Client: The target is DNA-directed RNA polymerase subunit H from unclassified Candidatus Micrarchaeota.

Target sequence: MVGKGFKHFLLPRVELEKNPEAILKKLKLDSVKRLPRVKAEDPSLEGIECKPGDMVRVENKNPVTGLKEEYYRVVVE

Starting antibody Fv: VH: QVQLVQSGAEVKKPGASVKVSCKAFGYTFTSYIIHWVRQAPGQGLEWVGWIKPSSGKARYAQKFQGRVTMTRDTSISTAYMELSRLRSDDTAVYYCARNLDRNADAPFGYWGQGTMVTVSS VL: DIQMTQSPSSVSASVGDRVTIACQASQSIDDYLNWYQQRPGKAPQLLIYKASTLQSGVPSRFSGSGSGTDFTLTINSLQPEDFATYYCQQTYSPDRTFGGGTKLEIK

The two are predicted to dock like this:
Amino acid sequence: MVGKGFKHFLLPRVELEKNPEAILKKLKLDSVKRLPRVKAEDPSLEGIECKPGDMVRVENKNPVTGLKEEYYRVVVE
Amino acid sequence: QVQLVQSGAEVKKPGASVKVSCKAFGYTFTSYIIHWVRQAPGQGLEWVGWIKPSSGKARYAQKFQGRVTMTRDTSISTAYMELSRLRSDDTAVYYCARNLDRNADAPFGYWGQGTMVTVSS
Amino acid sequence: DIQMTQSPSSVSASVGDRVTIACQASQSIDDYLNWYQQRPGKAPQLLIYKASTLQSGVPSRFSGSGSGTDFTLTINSLQPEDFATYYCQQTYSPDRTFGGGTKLEIK
């Protein structure tokens, strides 16, 4: 198990996406299955109630540019 | 509106176990983590752990590891905290609390009324 | 665990005073710092989250500041109903930890 401080430093901010169908339409995808995957037990999902099939929005701050980048993932087992 | 209603006060002898319940109203029970926090008389707040109601997976503070078990019954939207091998210094008010929102860093936005557990010889 | 140290442990002040309460984390927690108010005999109530965001319904005389390791709660123009104990809490770690509390007594 990684130390608590180590997890915080390395983990992006993650939120459950409330309107996954709108996101699929925006990305021109026909299913959440097309999204990159993240396991339900992934450390970045600690503190979020989620289940397989849920879409999550991942926010990273680019360490070089300082810009926020948003990505979508589908939760799997 | 979100509401957490806890079971009534308990009086226990040292060595016994206690199980406190927390019934959730006004939201989808399986969508939010439930935390447990205790407060000994005249003392501060102490985080005990949390449970994810959807899976039943729990995380416990190191101090309580091995003595606490958190469970839930999704059919009645109720979370439980069981503390075993009770000692007199487990005398406290035990609160359940729900995260304000679904963010990983959410504060505790909603609290139960508390359950007094008294452990005495 | 991330240790949260509050100071002072208690403070006495008069109605109308400005009061500040400090909270220090044992490591950087960015701005993942929350404040709770607990009146005698009641459950805690969320006051401020993310260091400086007031919860809905909290009077504007309350404010929070800080980032990293050092945080403050400020009450401007103290009112009689502010008699309570105040707790900071970090949510940077999945292991949520609280400060020891600061009891505010009104003279």

Consultant: All the structures and binding changes here are computational predictions, not experimental observations.

Client: Numbering each chain sequentially, what does VH A104L do in CDR-H3?

Consultant: The starting antibody has no reliable placement on the target, so VH A104 has no assignable contacts. The mutation is predicted to diminish binding. Placement stays uncertain, leaving no structural explanation, and the start remains the incumbent, our best design so far.

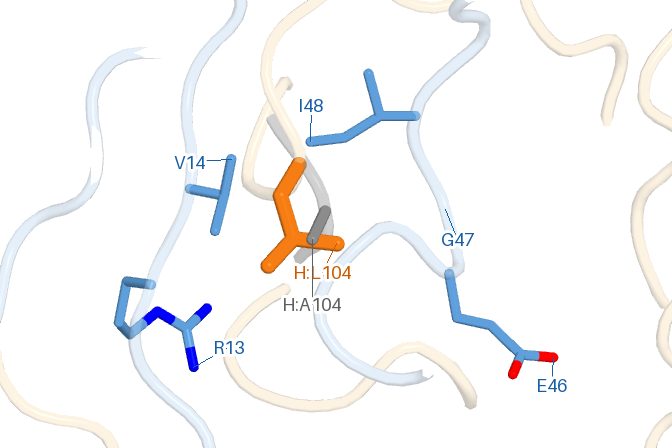
VH A104L near target R13, E46 and G47, with the old side chain gray, the new one orange and target residues blue. Throughout, dashed lines are the polar contacts of just the one model drawn; the text counts only contacts that most of the models share.

Client: What about VH W50Y + VH K52N?

Consultant: Neither CDR-H2 residue has known partners in the incumbent. The modelled interaction gets weaker. With the complex still poorly defined, neither smaller side chain can be singled out, and both mutations are dropped.

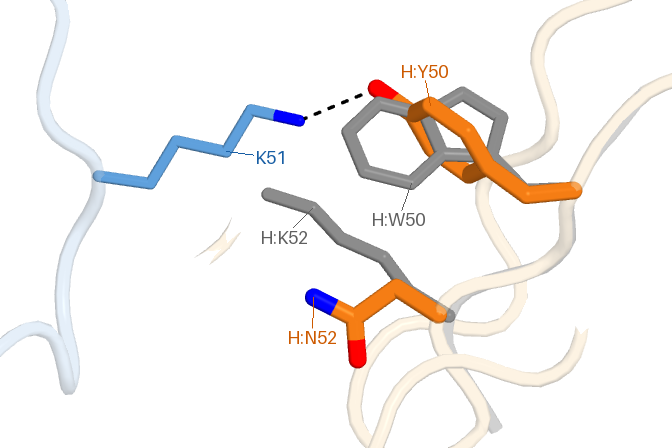
VH W50Y + VH K52N near target K51, with the old binder overlaid on the new pose.

Client: And VH I33W + VL S93T?

Consultant: These lie in CDR-H1 and CDR-L3, again without dependable contacts. The pair is expected to reduce affinity. No clear binding geometry emerges to explain why, and the incumbent stays.

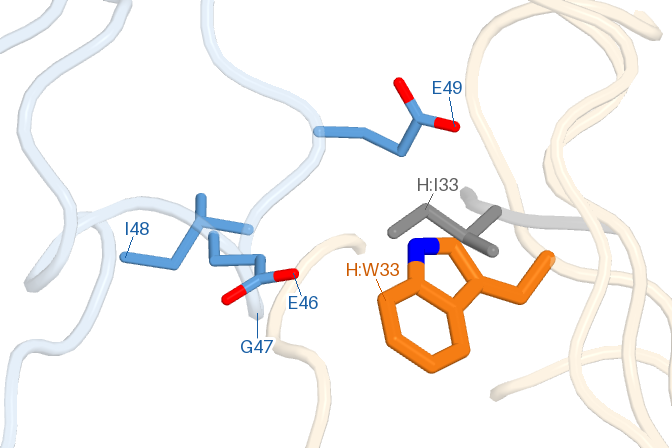
VH I33W beside target E46, G47, I48 and E49.

Client: How does VH R59Y fare?

Consultant: What this CDR-H2 arginine touches is also uncertain. Tyrosine is predicted to diminish binding. Its own contacts are just as unclear, so we keep the start.

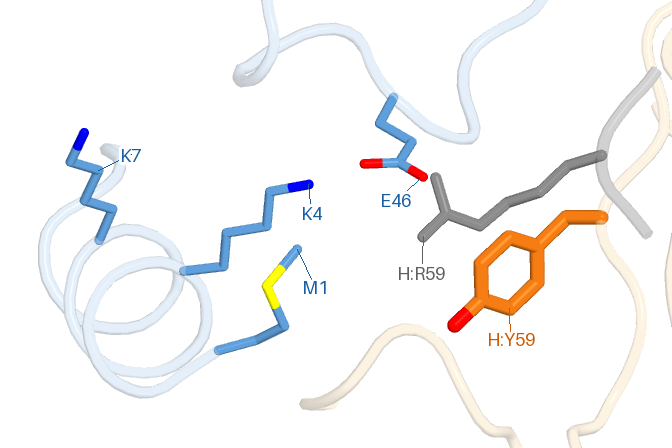
VH R59Y with target M1, K4, K7 and E46.

Client: What happens with VH Y32H + VL R96L?

Consultant: The old residues, in CDR-H1 and CDR-L3, have no established partners. Together the mutations are expected to enhance affinity greatly, and this design becomes the incumbent.

The antibody now has a credible pose, yet VH H32 only grazes target E49 and VL L96 makes no lasting target contact. The effect may be indirect, through loop shape or the removal of a charge, and neither mutation can take the credit alone.

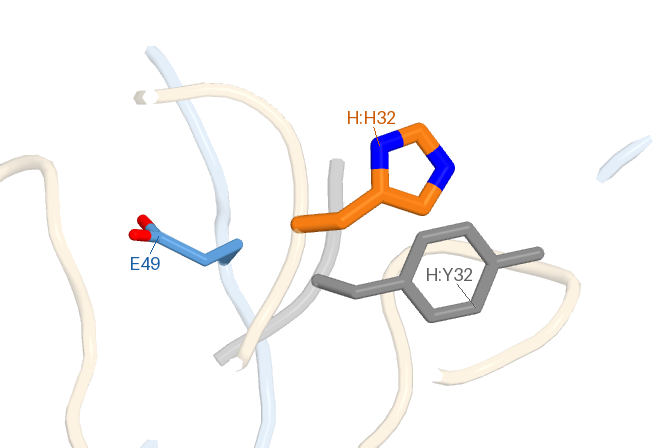
VH Y32H beside target E49.

Client: What does VH R59Y do on this background?

Consultant: Here the arginine forms a salt bridge with target E46. The modelled interaction gets weaker. Tyrosine merely brushes target K4 and E46. Although VH K57 picks up packing and a salt bridge with target E46, that apparently fails to compensate, so arginine stays.

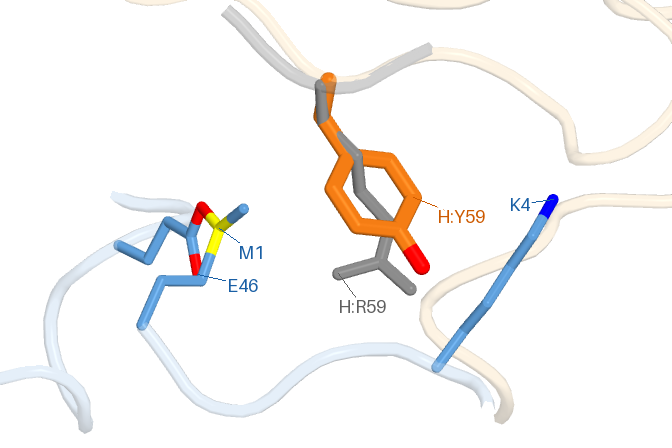
VH R59Y with target M1, K4 and E46.

Client: And VL D95N, in CDR-L3?

Consultant: The aspartate has no persistent contact with the target. Predicted binding is essentially unchanged. Asparagine makes none either, suggesting that this charge matters little, and the incumbent stands.

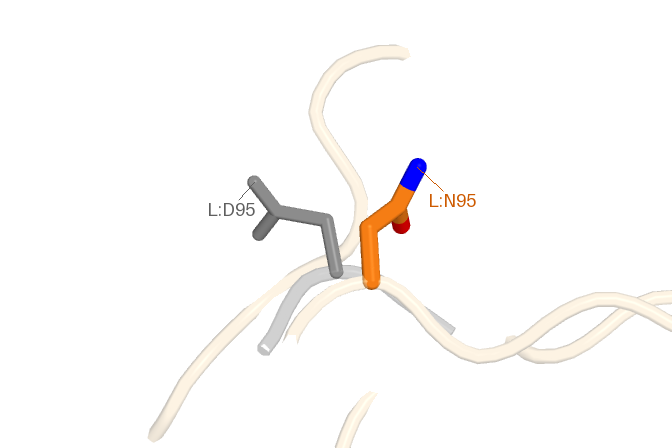
VL D95N, with no target residue near enough to show.

Client: What about VH N103D?

Consultant: This CDR-H3 asparagine rests against target E15 and hydrogen-bonds to the backbone of target L16. Aspartate is expected to reduce affinity. It only skims target L16, G47 and I48, while VL Y92 gains contact with target R13. Losing the amide donor and placing a negative charge near a glutamate probably both hurt. The mutation is dropped.

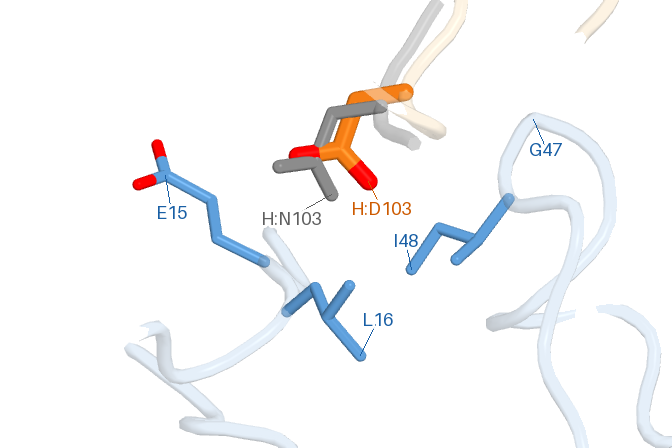
VH N103D among target E15, L16, G47 and I48.

Client: How about VH R102K + VH N103L?

Consultant: Alongside that same asparagine, VH R102 lies against target L16 and E49, shares a backbone hydrogen bond with the latter, and forms a salt bridge with target D54, despite the nearby positive charge of target K51. The pair is predicted to diminish binding sharply, and the pose becomes unreliable. Lysine may lack arginine's reach, or branched leucine may fit poorly, but this design cannot separate the two. Neither is kept.

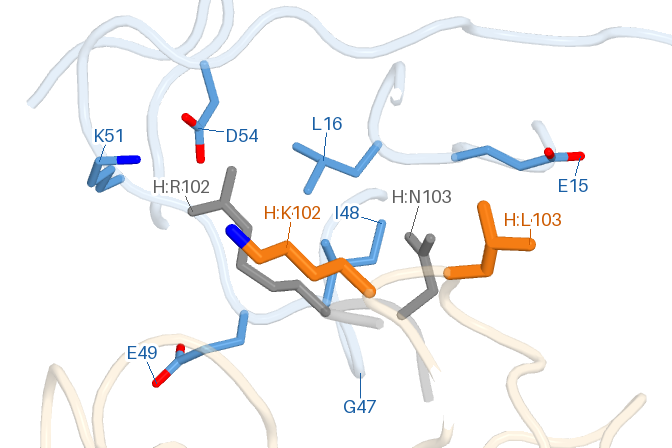
VH R102K + VH N103L with target E15, L16, E49, K51 and D54.

Client: And VH N103M alone?

Consultant: Again, the asparagine touches target E15 and bonds to the backbone of target L16. The modelled interaction gets stronger, giving a new incumbent. Methionine nestles against target G3, E15, L16 and I48, so a flexible, uncharged chain plausibly fills this spot better.

The pose also moves. VH W50 meets target F6, and VH D101 hydrogen-bonds to the backbone of target V2 and G3, giving up its packing and salt bridge with target K18. VH D105 loses its salt bridge with target R13. The gain may therefore not be purely local.

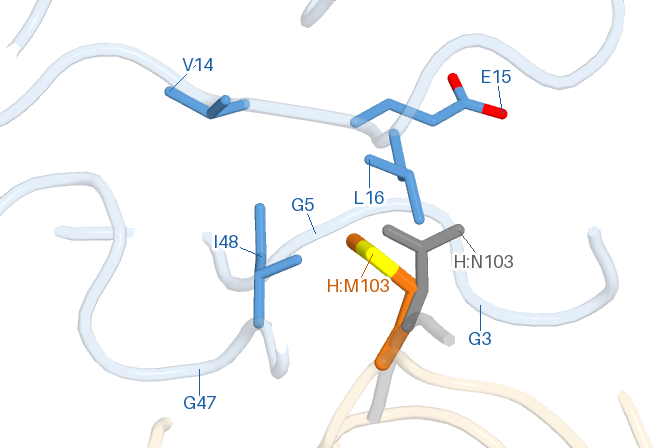
VH N103M among target G3, E15, L16 and I48.

Client: What does VL Y49W do?

Consultant: This framework tyrosine leans on target V2. Tryptophan is expected to reduce affinity. It holds no stable contact, and the antibody shifts, breaking the VH W50 contact with target F6 and the VH D101 bonds to target V2 and G3. Meanwhile VH R102, VL Y32 and VL Y92 gain contacts with target E49, R13 and H8, respectively. The larger ring may not fit, and tyrosine stays.

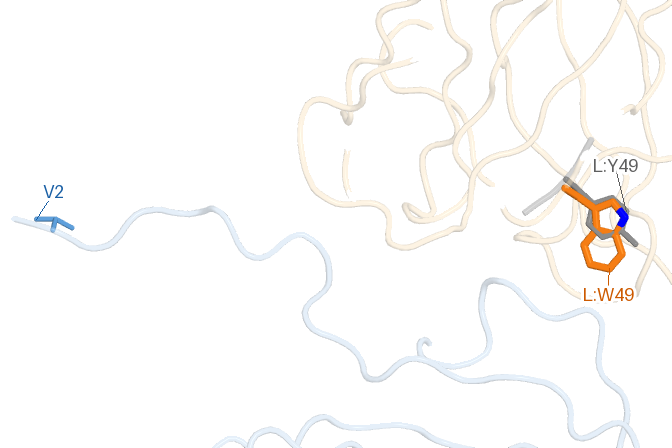
VL Y49W beside target V2.

Client: What about VH D105S, in CDR-H3?

Consultant: The aspartate lies along target G3 through F6, hydrogen-bonding to the backbone of target K4 and G5. Serine is predicted to boost binding and joins the incumbent.

It has no sustained target contact itself. In a shifted pose, VH R102 packs against target E49, VL Y32 hydrogen-bonds to target E15, and the VL Y92 backbone bonds to target R13. VH W50 and VH D101 release the target's N-terminal segment. Removing the acid may let the antibody settle better on the strands. That release alone cannot explain the gain, since it also accompanies VL Y49W.

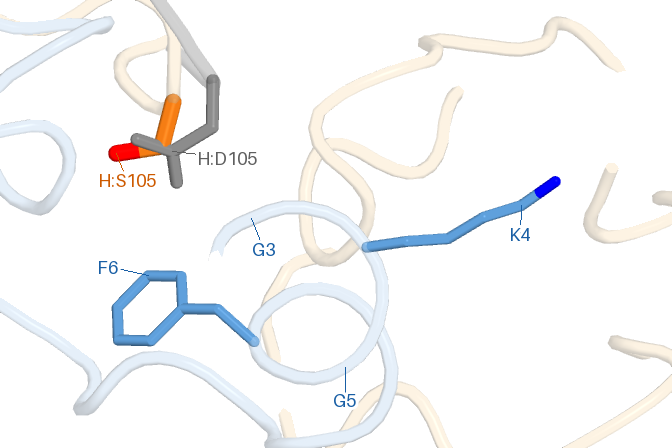
VH D105S with target G3, K4, G5 and F6.

Client: And VH R102H?

Consultant: The arginine contacts target L16 and E49, hydrogen-bonds to the latter's backbone, and pairs with target D54. The modelled interaction gets much weaker. Histidine preserves the packing and the backbone-to-backbone bond, but loses the side-chain hydrogen bond and salt bridge. A long, positively charged side chain seems important here, so arginine is retained.

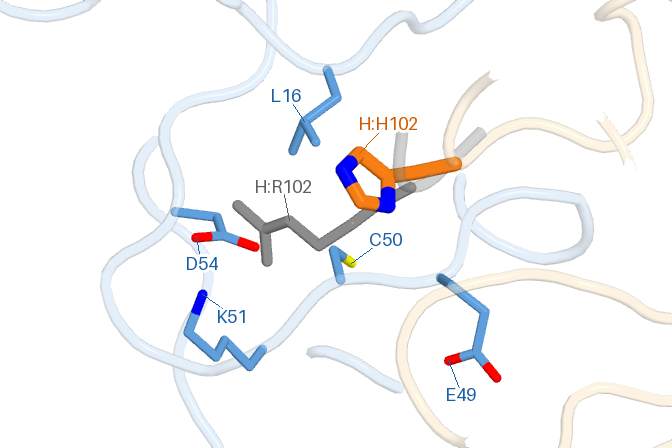
VH R102H near target L16, E49 and D54.

Client: How does VL Y92W compare?

Consultant: This CDR-L3 tyrosine sits against target R13 and bonds to it through its own backbone. Expected affinity stays about level. Tryptophan keeps both interactions, presumably because either ring can pack there and the bond needs no particular side chain. The incumbent is unchanged.

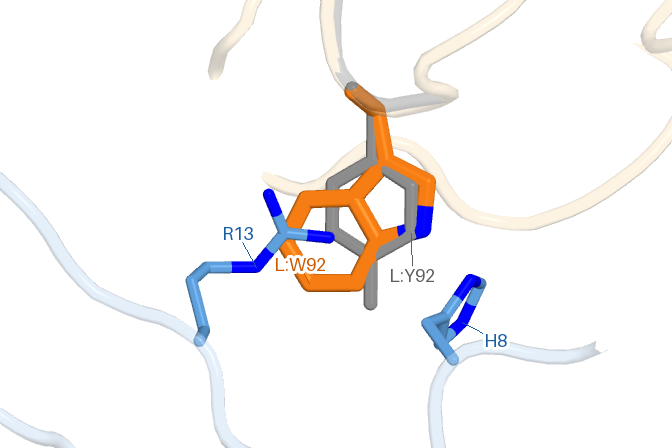
VL Y92W near target H8 and R13, with the old binder overlaid on the new pose.

Client: What about VH H32M + VH K52N?

Consultant: VH H32 lightly touches target E49, while VH K52 packs against it and hydrogen-bonds to the backbone of target E46 and I48. A large reduction in affinity is expected, and no trustworthy pose remains. Asparagine may be too short to replace lysine, but VH K52N never appears alone, so its responsibility is uncertain. Both mutations are discarded.

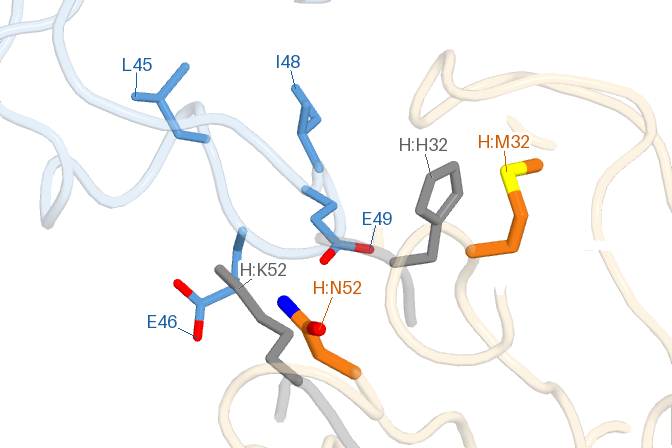
VH H32M + VH K52N with target L45, E46, I48 and E49.

Client: Which design is best overall?

Consultant: The one carrying VH Y32H + VH N103M + VH D105S + VL R96L. It is predicted to bind far more strongly than the start, with moderate confidence in its interface.

Final sequence: VH: QVQLVQSGAEVKKPGASVKVSCKAFGYTFTSHIIHWVRQAPGQGLEWVGWIKPSSGKARYAQKFQGRVTMTRDTSISTAYMELSRLRSDDTAVYYCARNLDRMASAPFGYWGQGTMVTVSS VL: DIQMTQSPSSVSASVGDRVTIACQASQSIDDYLNWYQQRPGKAPQLLIYKASTLQSGVPSRFSGSGSGTDFTLTINSLQPEDFATYYCQQTYSPDLTFGGGTKLEIK

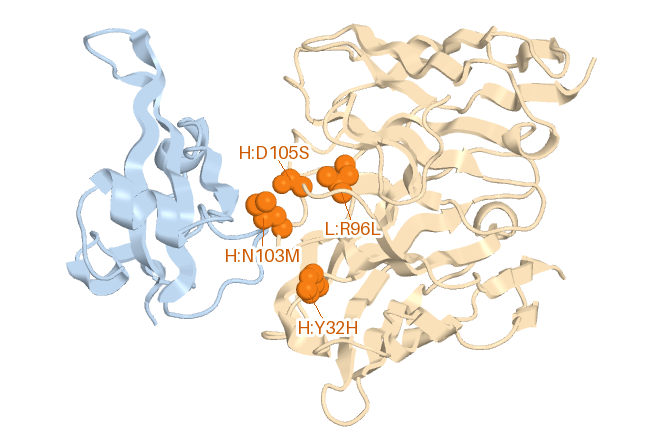
The final complex, with the target pale blue, the binder pale orange and side chains that differ from the start as orange spheres.

Client: So what does this target want from a binder?

Consultant: The predictions favor gripping the target's E46 to E49 loop and nearby strands with matched charges: arginine at VH 102 for target D54, arginine at VH 59 for target E46, and probably lysine at VH 52 for the loop's backbone. They also favor flexible, nonpolar methionine at VH 103 against target E15, L16 and I48, small neutral serine at VH 105, and keeping VH H32 and VL L96 together.

Around these, VH I33 and VH A104 meet target G47, and VH W50 covers target E46. VH S54, VH D101 and VL Y32 make polar contacts with target E49, K18 and E15, respectively, though no design varies them. Tyrosine or tryptophan at VL 92 suits target R13.

The predictions argue against aromatic replacements for the two arginines, acids at VH 103 or VH 105, and tryptophan at VL 49.